Minibinder variants against the Pca operon regulatory protein

The target is the IclR-ED domain of the Pca operon regulatory protein from Acinetobacter baylyi.

Target sequence: LPKISQPLLNLLTTQTSLIYSVMVLDGYEAITIARSAAHQQTDRVNPYGLHLGNRLPAHATSAGKILLAYLDDHAQQEWLNQYPLQRLTKYTYTNNIDFLRLLSEIKEQGWCYSSEEHELGVHALAVPIYGQQSRVVAALNIVSPTMRTTKEYLIQHILPLLQETARELRNIL

Starting binder: SDDDDEEEAALIDGIADFMARFLEKFLSGNPKALAEFRKNIPEAKKYFRKVVRLNFSGENVFEAVRDYKEFIDKVIAAA

Folding the sequences together gives this model.
């Protein structure tokens, strides 16, 4: 998945000047397994893997919530039994019942927008990546400062690009 | 083996095909640029296959990505 996704992530970045990633669930964290290169303001710092393996709390990030939303009900309950919903900001979901409702809404609509739940001034948008047998194997994610992009821009212009890219990844997998 | 090489080449070409289709959709709001890009798809796919091949081998792709971006920019400017 990282090898086939990397060229598509780089293409998205060349056309939108935003940074994209593919993330998977590991315990309470979402882990970056592929990330687009920074565009023309890169200082050529590409320390192999310093951007790969980045770990974020799954409950407070759009990619993490996508990955949790597509777990079956038993796996969601076991995850919540094992990992408390730690408050990171005043916007973090910390109530299990409210969080499960949120996950159900995310699964129904097929994408997740999250604002300031992990870090103030940051918002994100994610979609599922389907593998074989229509299983969600990863999340395709964009994170941006709230001063750089609006929610409306992400939903209207970036979401369709994420969805198309995820469909192509599914066709290649 | 030869079968693995053929599968990798087909995968590389499939990804390059998607990259070309993605750019067609991205250019759909600029009919002159879209028409000019379509004339250049075989050449664009050479750039895309190179980037994909370098990525599969774990090599640095920054120059190859810059190269195809410059190619696309030239094609758009020629429209």

Every structure described here, and every gain, loss or lack of change in binding, comes from computation rather than measurement.

1. What does K25R, in the binder's first helix, do to the starting design?

Prediction: Predicted affinity holds about steady. Both side chains form a salt bridge with target E164, suggesting that either positive group serves here. The starting design remains the baseline.

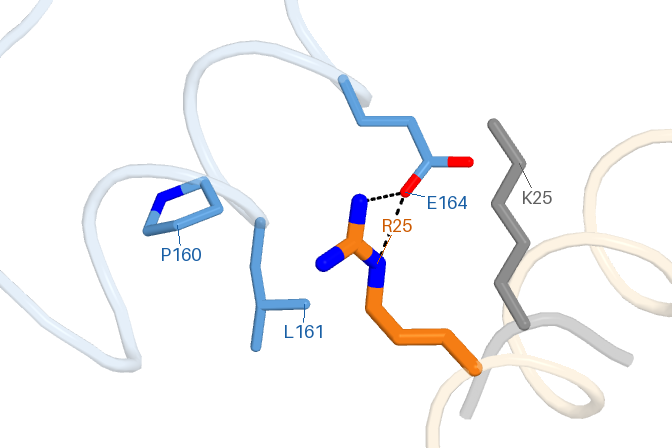
K25R beside target P160, L161 and E164, with the old side chain gray, the new one orange and target residues blue. Dashes in these pictures mark polar contacts in a single prediction; the discussion ignores those that don't recur across predictions.

2. How does a mutant fare with F18A and R21Y in helix 1, plus F62Q and Y68L in helix 3?

Prediction: It is a far poorer predicted binder and is set aside. In the baseline, F18 lies against target L8, E164 and E168, R21 pairs with target E168, and Y68 covers target L11 and T14, while F62 has no consistent partner. The mutant cannot be placed reliably on the target. Lost bulk and charge are plausible causes, but no single replacement can be blamed.

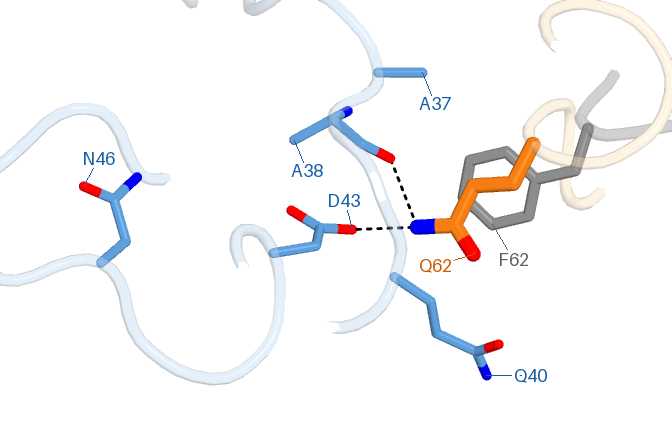
F62Q with target A37, A38, Q40, D43 and N46.

3. What follows from pairing F22I with L23S in helix 1?

Prediction: Predicted affinity falls sharply, so the baseline stands. Binder F22 and L23 both meet target L11 and Q15, and F22 also reaches target L12 and L161. No dependable complex emerges for the mutant. Together, a smaller side chain and a polar one may cover this largely hydrophobic patch too poorly.

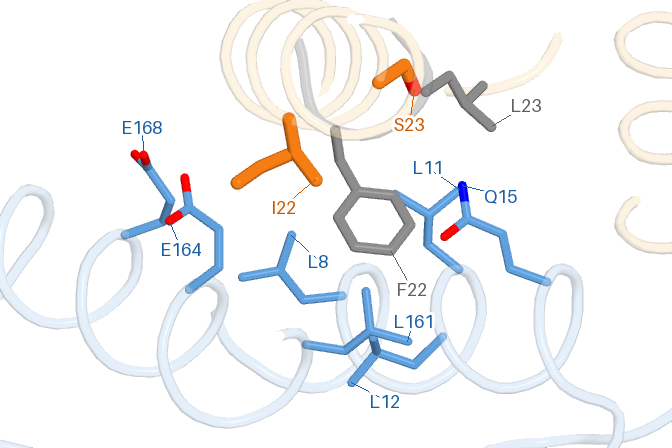
F22I and L23S near target L11, L12, Q15 and L161.

4. What is the effect of V52W in helix 2?

Prediction: The mutant is expected to be a much weaker binder and is dropped. Valine rests against target P7, whereas with tryptophan the binding arrangement becomes uncertain. The large indole probably does not fit so close to the target helix.

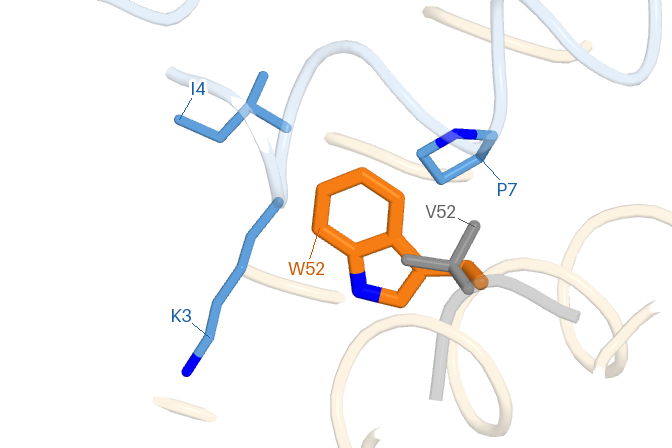
V52W beside target K3, I4 and P7.

5. How does F56Y, also in helix 2, compare with the baseline?

Prediction: It is a poorer predicted binder, and F56 stays. Either ring touches target K3, but the hydrogen bond from the binder's backbone to that residue disappears with tyrosine. Binder F62 also gains contacts with target T42, D43 and V45, so the added hydroxyl may shift how the binder sits.

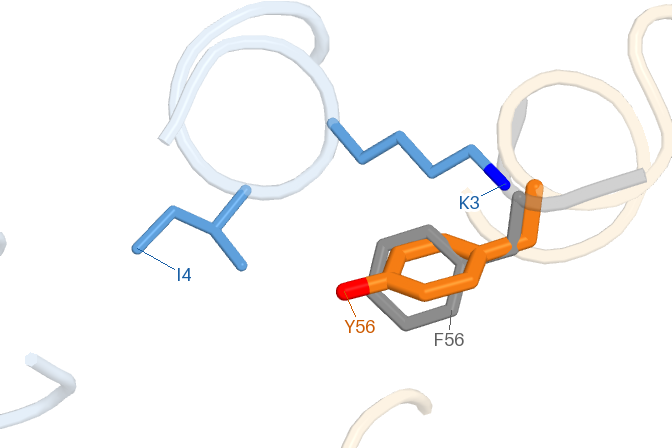
F56Y next to target K3 and I4.

6. What happens with N55V, one position earlier?

Prediction: Predicted affinity falls, leaving the baseline unchanged. Asparagine hydrogen-bonds to the backbone of target K3 and touches target Q6 and P7. Valine meets target K3 and Q6 without that bond, and helix 1 trades some of its contacts for others. A polar side chain seems to suit this spot better.

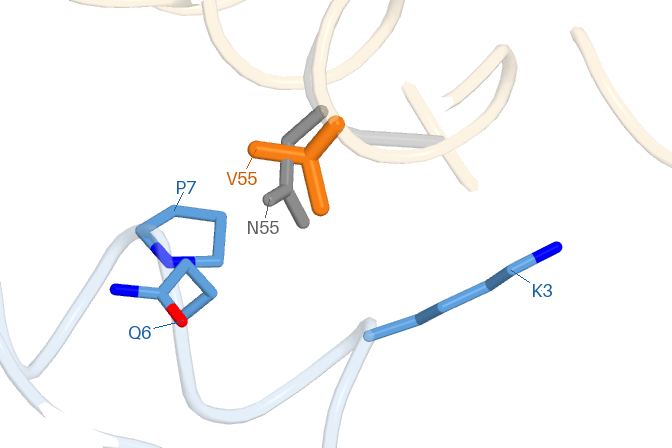
N55V with target K3, Q6 and P7.

7. What do F56Q in helix 2 and Y68F in helix 3 do together?

Prediction: The result is a far poorer predicted binder, which is not kept. One replacement removes the ring beside target K3, and the other takes the hydroxyl from the ring beside target L11 and T14. Either loss could matter, and the modelled complex is too uncertain to show what replaces those contacts.

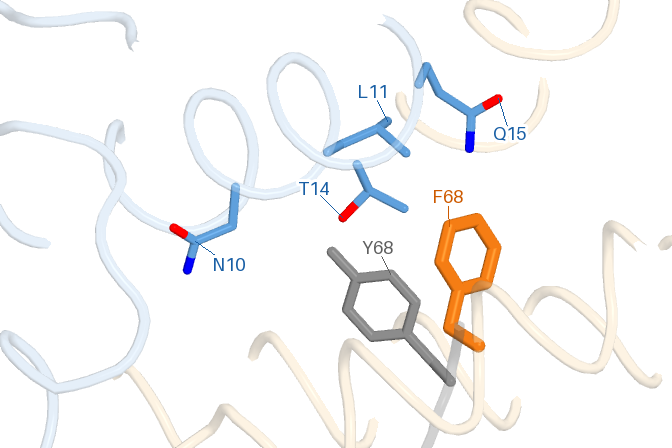
Y68F among target N10, L11, T14 and Q15.

8. How does the design respond to V51M and N55S in helix 2, with V65M and K74E in helix 3?

Prediction: Predicted affinity rises greatly, and this mutant becomes the baseline. M51 reaches target L11, where valine had no steady partner. S55 retains contact with target Q6 and P7 and hydrogen-bonds to target N10 instead of K3. M65 settles against target N10 and T13, whereas valine only grazed the surface. Position 74 stays out of the interface. The longer methionines may fill gaps, though the contributions cannot be separated.

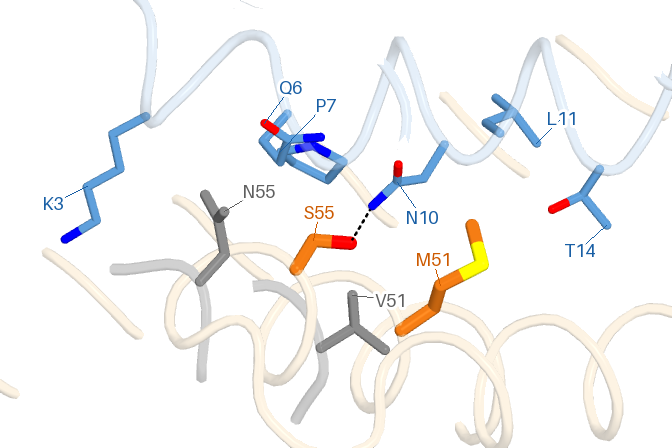
N55S and V51M near target Q6, P7, N10 and L11.

9. What does F26Y in helix 1 do to this baseline?

Prediction: The mutant is expected to be a stronger binder, and Y26 is carried forward. The ring still lies against target Q15 and L161, and tyrosine adds a hydrogen bond to the backbone of target Q15. Gaining a polar link while preserving the packing likely explains the improvement.

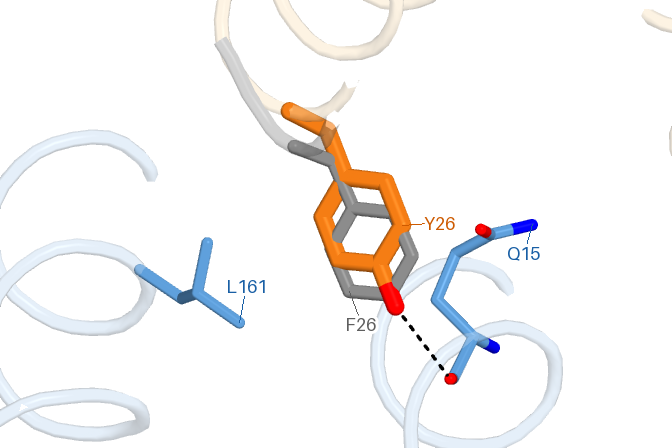
F26Y beside target Q15 and L161.

10. What comes of G14Y in helix 1?

Prediction: Predicted affinity is essentially unchanged, so the baseline keeps glycine. Glycine hardly reaches target E168, while tyrosine hydrogen-bonds to it and touches target I172. Losses elsewhere, including the bond from binder S55 to target N10, may offset these additions.

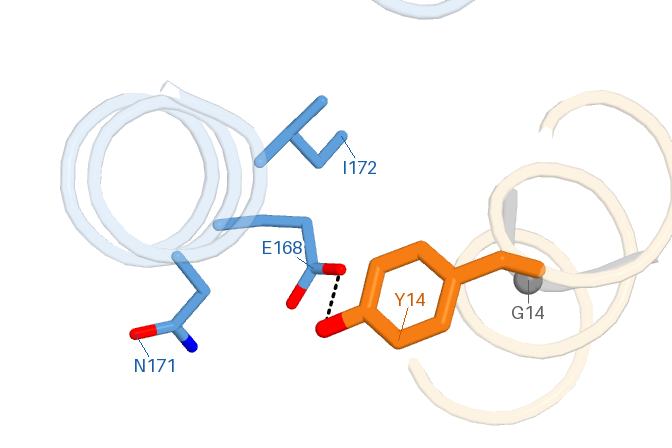
G14Y with target E168, N171 and I172.

11. How does a mutant with L11I, V52F, F56I and F62H, spread over all three binder helices, perform?

Prediction: It is expected to be a far weaker binder and is discarded. In the baseline, binder L11 skims target I4 and I172, V52 and F56 share target P7, and F62 leans on the target loop from A37 to H39. The mutant has no trustworthy placement. Crowding at position 52 would agree with V52W, but the other replacements may also hurt.

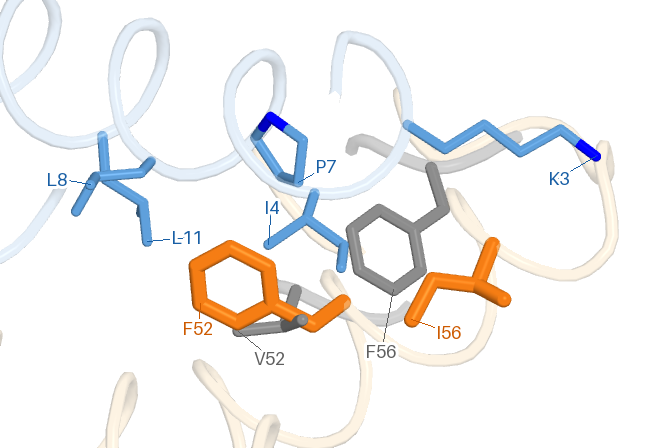
V52F and F56I near target K3, I4 and P7.

12. What is the effect of F18R in helix 1?

Prediction: This is a slightly better predicted binder and the new baseline. Phenylalanine contacts target L8, E164 and E168. Arginine instead runs along target E168, N171 and I172, forming a salt bridge with that glutamate. Binder R21 loses its own bridge to target E168, which may be why the gain is small.

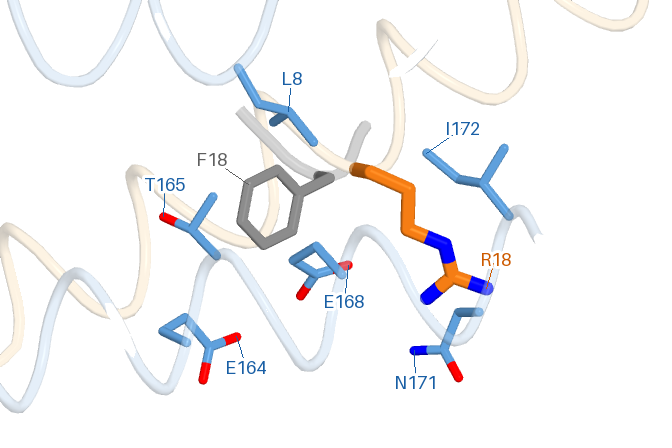
F18R among target L8, E164, E168, N171 and I172.

13. What happens with I15V in helix 1?

Prediction: Predicted affinity stays about level, and I15 is retained. The shorter valine keeps contact with target P7 but loses target I4. Elsewhere, binder Y26 loses its hydrogen bond, while M19 gains target L8 and K25 bridges to target E168, so the changes may roughly cancel.

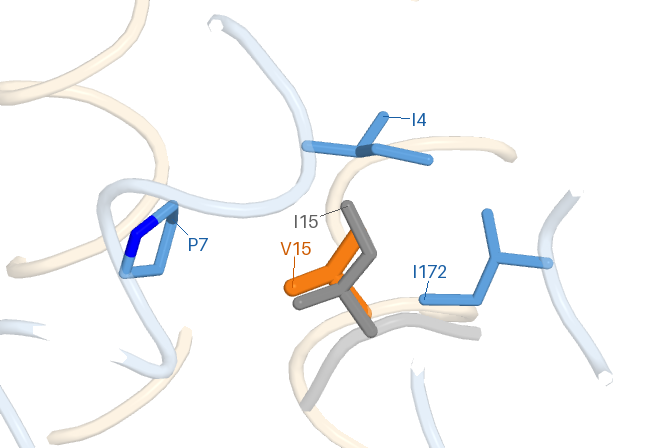
I15V beside target I4, P7 and I172.

14. How does R18N compare with the baseline?

Prediction: The mutant is expected to be a weaker binder, so R18 stays. Asparagine still touches target E168 and I172, but a hydrogen bond to the glutamate's backbone replaces the salt bridge. Binder R21 regains its bridge, while K25 loses the one to target E164. Arginine's reach and charge appear to suit this acidic stretch better.

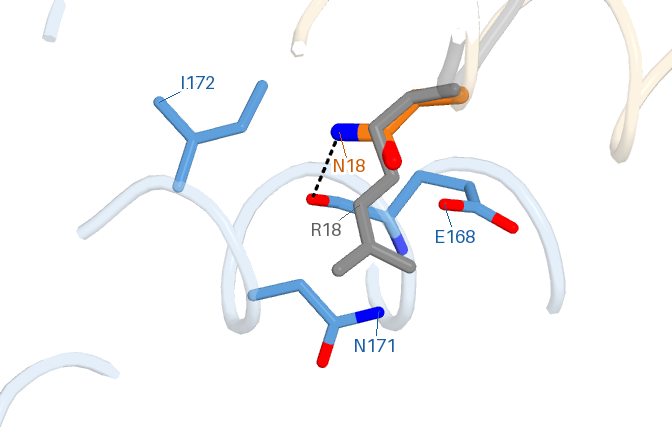
R18N with target E168, N171 and I172.

15. What results from combining G14K and F22I in helix 1?

Prediction: Predicted affinity rises, and both replacements are kept. K14 hydrogen-bonds to the backbone of target N171, where glycine had no stable contact. I22 keeps target L11 and exchanges target L12, L161 and E164 for L8, T165 and E168. Neither replacement earns the credit alone. Since isoleucine is tolerated here, the third mutant's decline may reflect L23S or the different surrounding sequence.

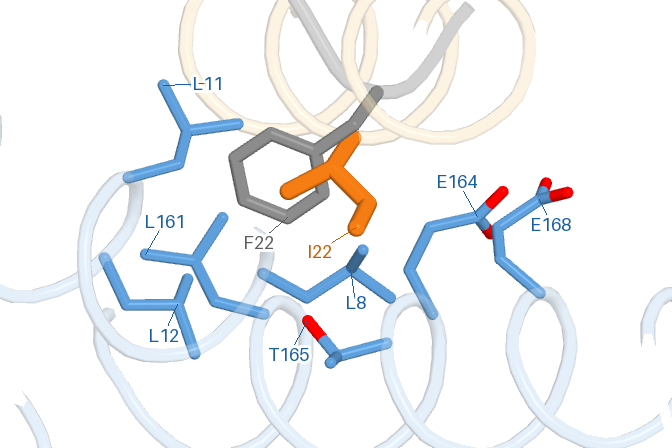
F22I among target L8, L11, L12, L161, T165 and E168.

This last mutant is the best overall and a far better predicted binder than the start. It carries G14K, F18R, F22I, F26Y, V51M, N55S, V65M and K74E.

Final sequence: SDDDDEEEAALIDKIADRMARILEKYLSGNPKALAEFRKNIPEAKKYFRKMVRLSFSGENVFEAMRDYKEFIDEVIAAA

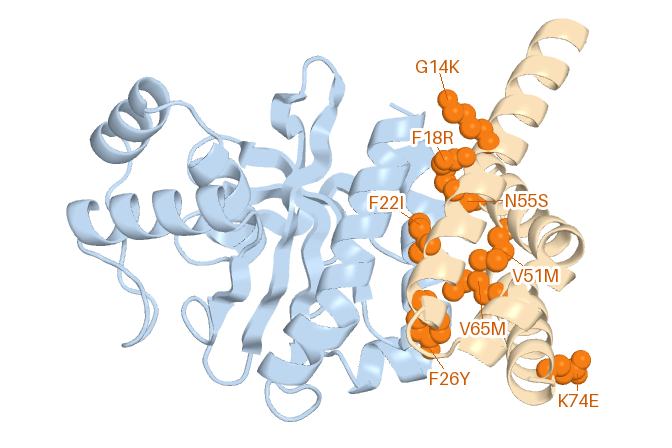
The final complex, with the target pale blue, the binder pale orange and side chains that differ from the start as orange spheres.

The predictions favor a hydrophobic center with polar edges. Binder I15, M19, I22, L23, F48 and a compact V52 cover the target patch of I4, P7, L8 and L11. Around them, the preferred designs place arginine at 18 against target E168 and tyrosine at 26 against the backbone of target Q15, with a positive side chain at 25 near target E164. They also retain aromatic F56 by target K3, F62 by the target loop, and Y68 by target L11, T14 and Q15. Binder K14, I22, M51, S55 and M65 are supported only in combination, and M51 and S55 make no steady contact in the final model.

The predictions argue against a bulky ring at binder position 52, valine at 55, tyrosine at 56 and asparagine at 18. More tentatively, because these came with other replacements, they disfavor serine at 23 and removal of the rings at 56, 62 and 68.